Side-chain preferences of a nanobody directed at a DUF5655 domain

The target is a DUF5655 domain-containing protein from the Terrabacteria group.

Target sequence: MTWTCPHCARRFGRRNQSHECAPALTVEEYFSTGPAFERPIFEVVREHLESLGPVVVEPVQVGVFFKRSRMFAELRPRTRWVVLSFVVPGVVSSDRVTRRMAVSSNRTYHLTRLRSPSDVDEEVRSWLTEAYLSSPV

Starting nanobody, numbered sequentially along the chain: ELQLVESGGGLVQAGGSLTVSCAASGFTLSNYNMGWSRQAPGKERELVAYIKTSGSTIYEDTVKGRFTISRDNAKNTLYLQMNSLKPEDTAMYYCARNELRGPGSFYWGQGTQVTVSG

Predicted structure:
Amino acid sequence: MTWTCPHCARRFGRRNQSHECAPALTVEEYFSTGPAFERPIFEVVREHLESLGPVVVEPVQVGVFFKRSRMFAELRPRTRWVVLSFVVPGVVSSDRVTRRMAVSSNRTYHLTRLRSPSDVDEEVRSWLTEAYLSSPV
Amino acid sequence: ELQLVESGGGLVQAGGSLTVSCAASGFTLSNYNMGWSRQAPGKERELVAYIKTSGSTIYEDTVKGRFTISRDNAKNTLYLQMNSLKPEDTAMYYCARNELRGPGSFYWGQGTQVTVSG
Repeated sequence: MTWTCPHCARRFGRRNQSHECAPALTVEEYFSTGPAFERPIFEVVREHLESLGPVVVEPVQVGVFFKRSRMFAELRPRTRWVVLSFVVPGVVSSDRVTRRMAVSSNRTYHLTRLRSPSDVDEEVRSWLTEAYLSSPV
Repeated sequence: ELQLVESGGGLVQAGGSLTVSCAASGFTLSNYNMGWSRQAPGKERELVAYIKTSGSTIYEDTVKGRFTISRDNAKNTLYLQMNSLKPEDTAMYYCARNELRGPGSFYWGQGTQVTVSG
């Protein structure tokens, strides 16, 4: 199930889901501001996700969402790192996961910190692969 | 020298079954997360099956219940068993290994063509 906001035309997983209601930015608009270290990390994440199949890349004021019918991963810059959020059915037990939040019986939200493109390694790419495949079309 | 060689493709009637294989050389297949991707004419390449080093498997919704990814460590070979084939499964099928470096996320083989007539 998805819901399209009638005001900004962006799609979400729940009816009337709270969000910052504005049209998506282009990648160039988004990266015209913000910390310089963010874009190289974004590019490695995007390249991996695009190699898996169709994916919607949706930059907004606060970060970048990656979606199929709903968001399955998100990048948000902080002062010294980028927070990667991703959703998988199970619990990832790695020390690199800084926060876990069950959002339903088969969806758990995980946060990890990426400080450089090299942090998007085989482990992180496998998490992203699982998130992508587990996300509804 | 790292190499992935797909084989076993061919023409099959709708409802039929086919197994495609991927012979790996230059690395130990079971030490890597592996997958099968496909590309139909005019479409983007899509990952349809994924096997983790643990042996856990994950499938794209459109093939779940019909396709089975497996591996034979003694032969260093990855398999995709495809059952209940549909014309929309027609594609070039590629063996994929997670790539540690470079711009892409996977190292791909040359592919093997599967054509489902229906």

All structures and effects on binding described here are computational predictions, not measurements.

The first variant carries Asn33→Lys in CDR1 of the binder, and its predicted affinity is severely compromised. Asn33 hydrogen bonds to target Ser126, whereas the lysine variant cannot be placed reliably on the target. A long, charged side chain may fit poorly where a short amide serves. The starting design remains the running best.

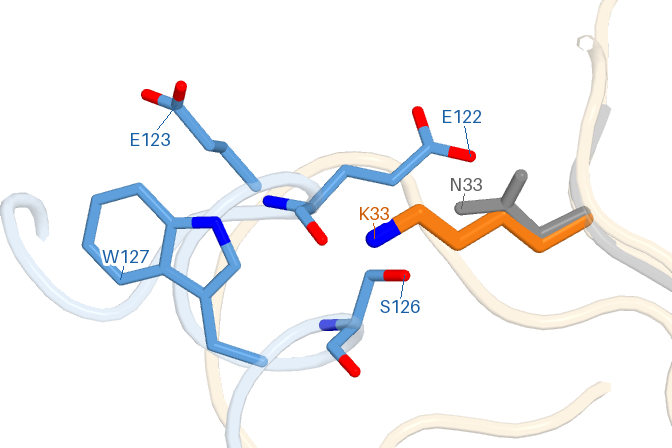
Asn33→Lys laid onto the earlier design's pose, with the old side chain in gray, the new one in orange and target Glu122, Glu123, Ser126 and Trp127 in blue. These views use one predicted model apiece and draw its polar contacts as dashes; only those that persist from model to model count as bonds in the text.

With Arg101→Thr in CDR3, the binder is predicted to rank above the running best. Arg101 has no stable partner, and threonine only grazes target Arg125. Elsewhere, binder Glu60 gains packing against target Leu133, and binder Asn98 a hydrogen bond to target Glu122. Removing a positive charge near Arg125 plausibly lets the loop settle. The mutation is carried forward.

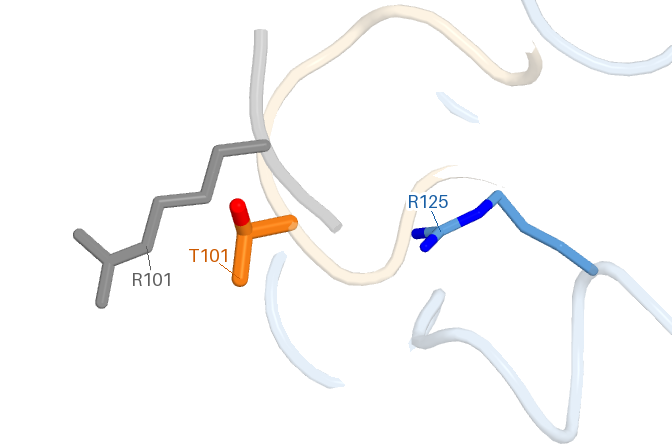
Arg101→Thr beside target Arg125.

Computed affinity after Glu99→Asp in CDR3 is essentially unchanged. Both residues hydrogen bond to target Arg125 through their backbone, which probably explains why shortening the side chain matters little. Glu99 is retained.

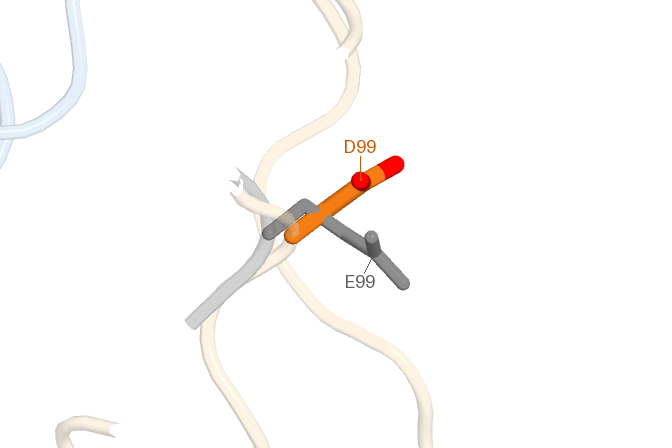
Glu99→Asp, with no target residue near enough to be drawn.

Ser105→Met, also in CDR3, is predicted to be inconsequential. Serine rests against target His48 and hydrogen bonds to it and to Ser51; methionine bonds to Ser51 through its backbone and lies against target Leu52. Binder Pro103 gains packing with target Val44, Glu47 and His48, while binder Asn33 loses its bond to Ser126 and binder Phe106 its contact with Leu52. Gains and losses appear to cancel, and serine stays.

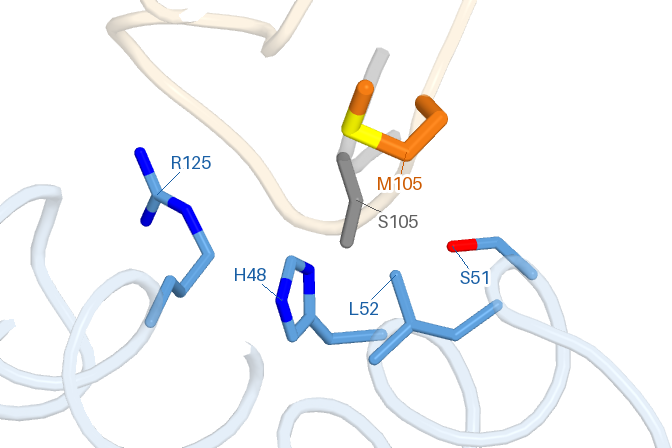
Ser105→Met with target His48, Ser51, Leu52 and Arg125.

Ser105→His falls into a far weaker class of predicted affinity. The serine's bonds to target His48 and Ser51 give way to a complex with no dependable arrangement. A rigid ring may be unable to adapt as flexible methionine does.

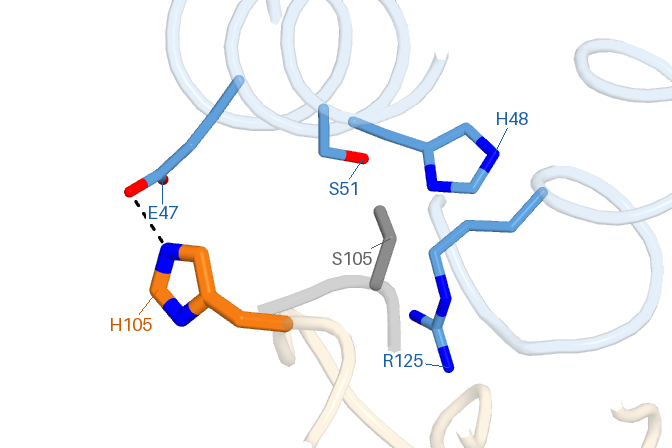
Ser105→His with target Glu47, His48, Ser51 and Arg125.

With Lys52→Ile in CDR2, the binder is expected to rank far below the running best. Lys52 forms a salt bridge with target Glu130, and without it no convincing binding mode emerges. Isoleucine is shorter and uncharged, so it presumably leaves that carboxylate without a partner.

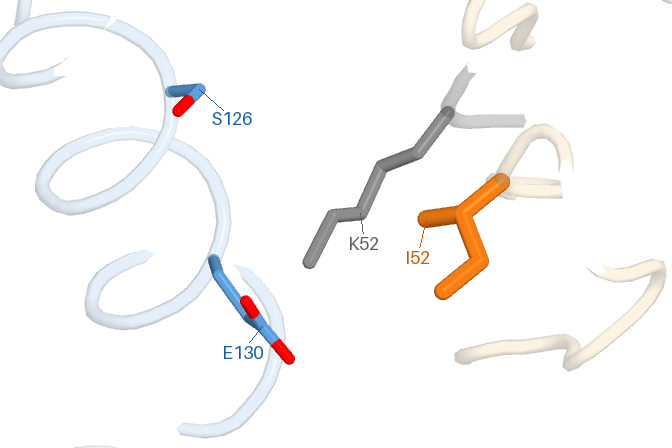
Lys52→Ile with target Ser126 and Glu130.

Modelled affinity after Pro103→Tyr in CDR3 stays about the same. Proline only brushes target Glu47, while tyrosine packs against it, but binder Ser105 loses its hydrogen bond to target Ser51. The exchange seems even, and the running best keeps proline.

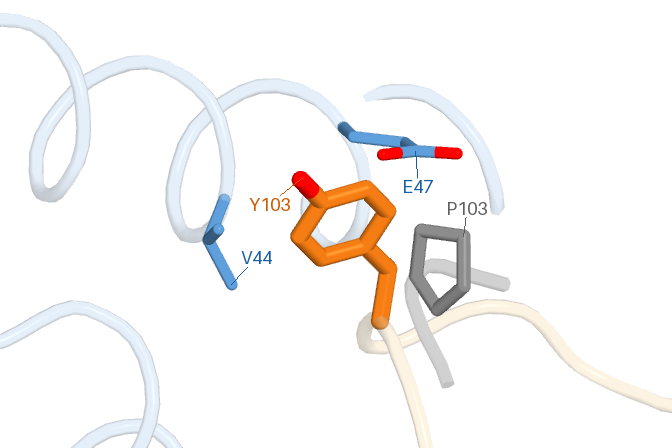
Pro103→Tyr with target Val44 and Glu47.

For Tyr50→Ile in CDR2, the computed verdict is strongly detrimental. Tyr50 hydrogen bonds to target Ser126 and lies across Thr129 and Leu133, on successive turns of the same helix. The variant's position on the target is uncertain, probably because isoleucine, although hydrophobic, has neither the reach nor the hydroxyl of tyrosine.

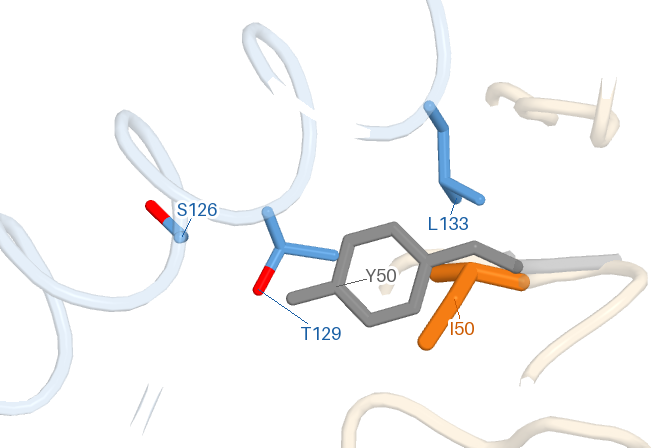
Tyr50→Ile with target Ser126, Thr129 and Leu133.

Ser105→Glu severely compromises predicted affinity. No trustworthy interface replaces the one in which serine engages target His48 and Ser51. Since methionine is tolerated, length alone is an unlikely cause, and the cost of partly burying a charge may contribute.

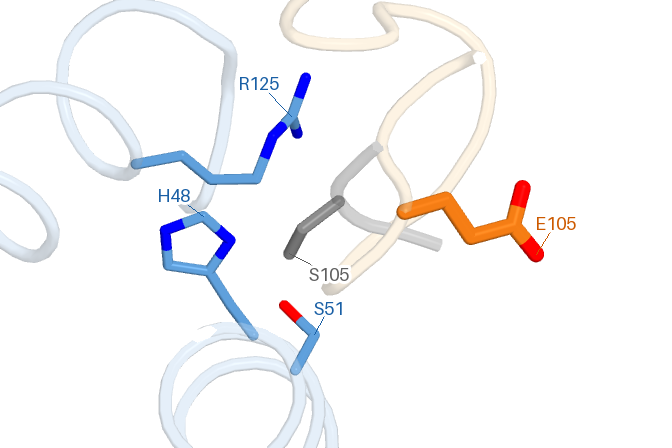
Ser105→Glu with target His48, Ser51 and Arg125.

With Ser105→Tyr, the binder is predicted to rank below the running best. Tyrosine gives up the serine's contacts and makes no lasting ones of its own, and binder Asn98 loses its bond to target Glu122. Binder Pro103 now packs against target Glu47, and the backbone of binder Gly104 bonds to target His48. These contacts may explain why the loss is milder than with histidine or glutamate.

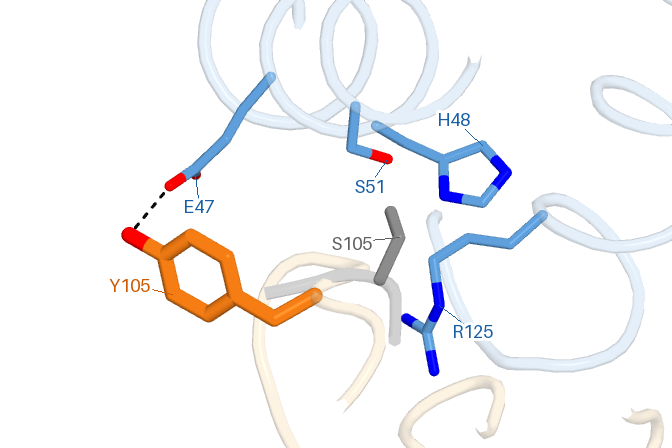
Ser105→Tyr with target Glu47, His48, Ser51 and Arg125.

Expected affinity after Tyr50→Arg is greatly reduced. Where tyrosine spans target Ser126, Thr129 and Leu133, arginine yields no well-defined complex. It has length and hydrogen-bond donors, but these apparently cannot stand in for a neutral aromatic ring on a partly hydrophobic surface.

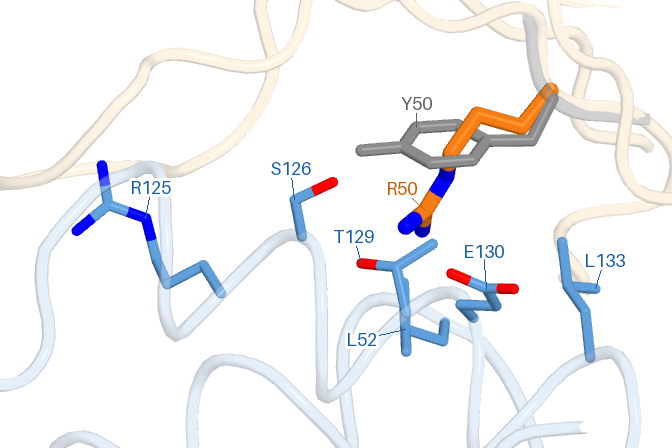
Tyr50→Arg laid onto the earlier design's pose, with target Leu52, Arg125, Ser126, Thr129, Glu130 and Leu133.

The Pro103→Asp variant is computed to be highly detrimental. Proline's contact with target Glu47 is marginal, yet with aspartate the binder finds no reliable orientation. Because tyrosine is accepted here, repulsion from Glu47 is a likelier cause than the loss of proline's rigidity.

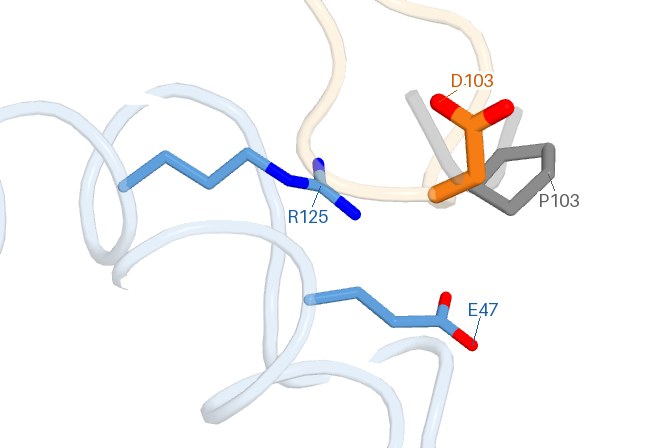
Pro103→Asp with target Glu47 and Arg125.

Asn98→Glu in CDR3 moves the binder into a much higher class of predicted affinity. Asparagine hydrogen bonds to target Glu122; glutamate instead packs against target His48 and Arg125 and hydrogen bonds to Thr129. The longer side chain thus reaches both helical segments of the site, and its charge probably suits the neighbourhood of Arg125. Binder framework residue Glu44 also gains contact with target Pro54, although binder Asn33 loses hydrogen bonds to target Glu122 and Ser126, and binder Ser105 its bond to Ser51. The mutation joins Thr101 in the running best.

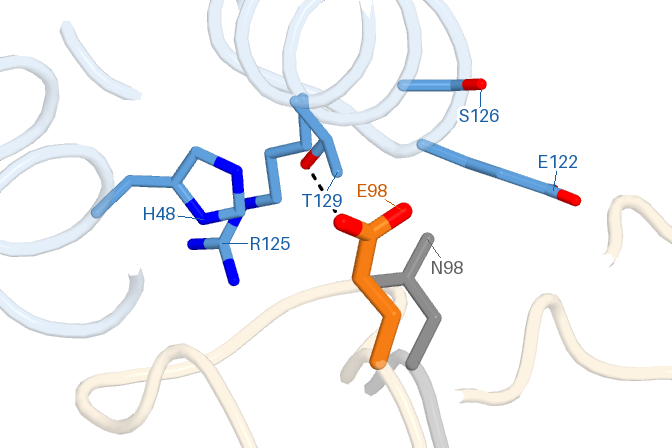
Asn98→Glu with target His48, Glu122, Arg125, Ser126 and Thr129.

With Tyr50→Gln, the binder is predicted to fall far below this new running best. Tyrosine still contacts target Ser126, Thr129 and Leu133, whereas the glutamine variant has no credible placement. An amide could in principle supply the hydrogen bond, which suggests that the ring's shape and packing also matter.

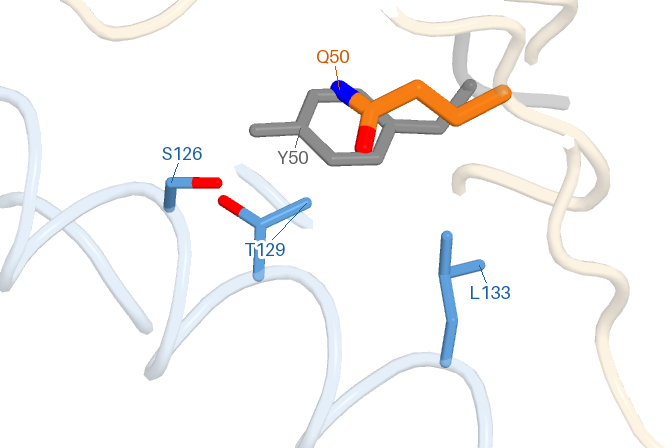
Tyr50→Gln with target Ser126, Thr129 and Leu133.

Computed affinity after Glu98→Asp drops sharply. The charge is preserved, but the interface in which glutamate meets target His48, Arg125 and Thr129 is no longer modelled with any certainty. Aspartate, like asparagine, is one methylene shorter, so reach appears essential.

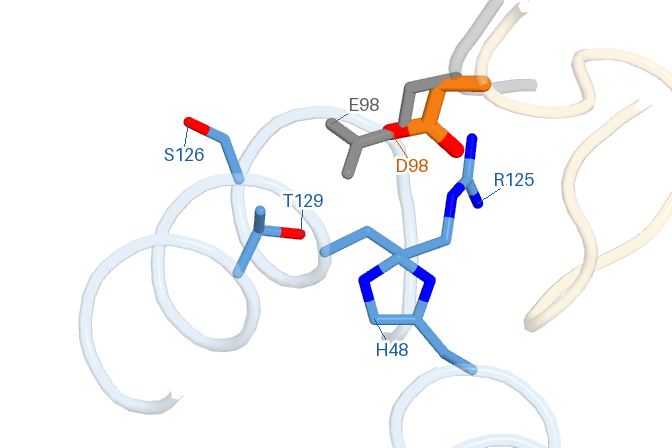
Glu98→Asp with target His48, Arg125, Ser126 and Thr129.

The prediction for Tyr50→Thr is strongly unfavorable. Threonine retains a hydroxyl, yet the bound arrangement is left unresolved. Its short side chain probably can neither carry that group to target Ser126 nor cover Thr129 and Leu133 as tyrosine does.

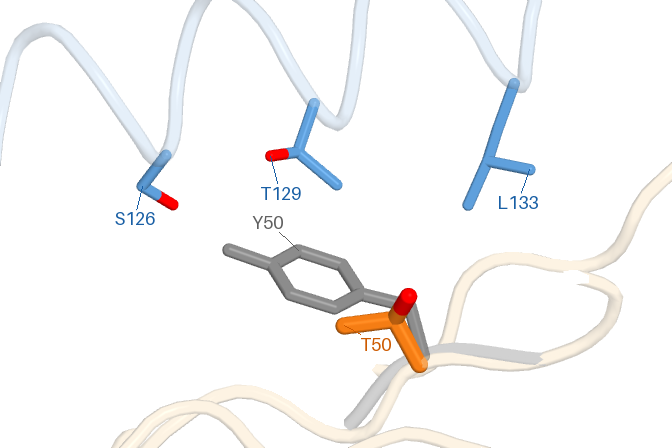
Tyr50→Thr laid onto the earlier design's pose, with target Ser126, Thr129 and Leu133.

Ser105→Thr leaves predicted affinity heavily compromised. In the running best, serine packs against target His48 and hydrogen bonds to both its backbone and its side chain. Threonine keeps the packing but bonds to target Ser51 instead. Its added methyl may turn the hydroxyl away from His48, although the contacts do not fully explain so large a loss. Serine is retained.

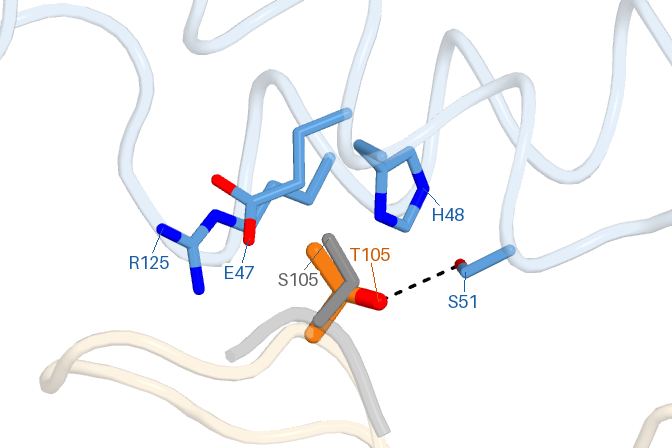
Ser105→Thr with target Glu47, His48, Ser51 and Arg125.

The best design overall combines Arg101→Thr and Asn98→Glu. It is predicted to bind far better than the starting design, and its interface is modelled with moderate confidence.

Final sequence: ELQLVESGGGLVQAGGSLTVSCAASGFTLSNYNMGWSRQAPGKERELVAYIKTSGSTIYEDTVKGRFTISRDNAKNTLYLQMNSLKPEDTAMYYCAREELTGPGSFYWGQGTQVTVSG

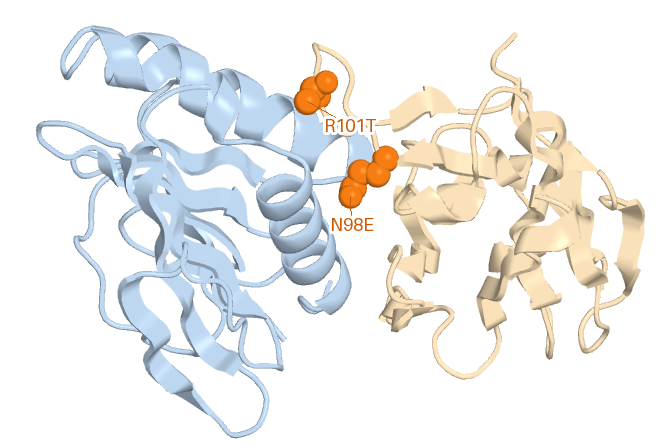
The final complex, with the target in pale blue, the binder in pale orange and the side chains introduced by Asn98→Glu and Arg101→Thr as orange spheres.

The predictions favor a binder whose CDR2 follows the target helix from Ser126 to Leu133. Binder position 50 calls for tyrosine, with its ring and hydroxyl, since isoleucine, arginine, glutamine and threonine all fare far worse. Position 52 calls for a positive side chain to pair with target Glu130. Further contacts come from binder Ile58 against target Glu130 and Leu133, and from the framework, where Leu47 meets target Leu52 and Leu133, Glu60 forms a salt bridge with target Arg68, and Glu44 rests on target Pro54. The preferences of these supporting positions remain untested.

In CDR3, the predictions favor glutamate at 98, long enough to reach target His48, Arg125 and Thr129, and threonine over arginine at 101. Serine suits position 105 against His48, and methionine is the only alternative to match it, in a design that still carries Asn98. Much of the remaining loop engages through its backbone, with Leu100 bonding to target Glu122 and Gly102 and Gly104 to target Arg125, while aspartate at 99 and tyrosine at 103 make little difference where tried. The binder residues to avoid are lysine at 33, aspartate at 98 or 103, and histidine, tyrosine, glutamate or threonine at 105.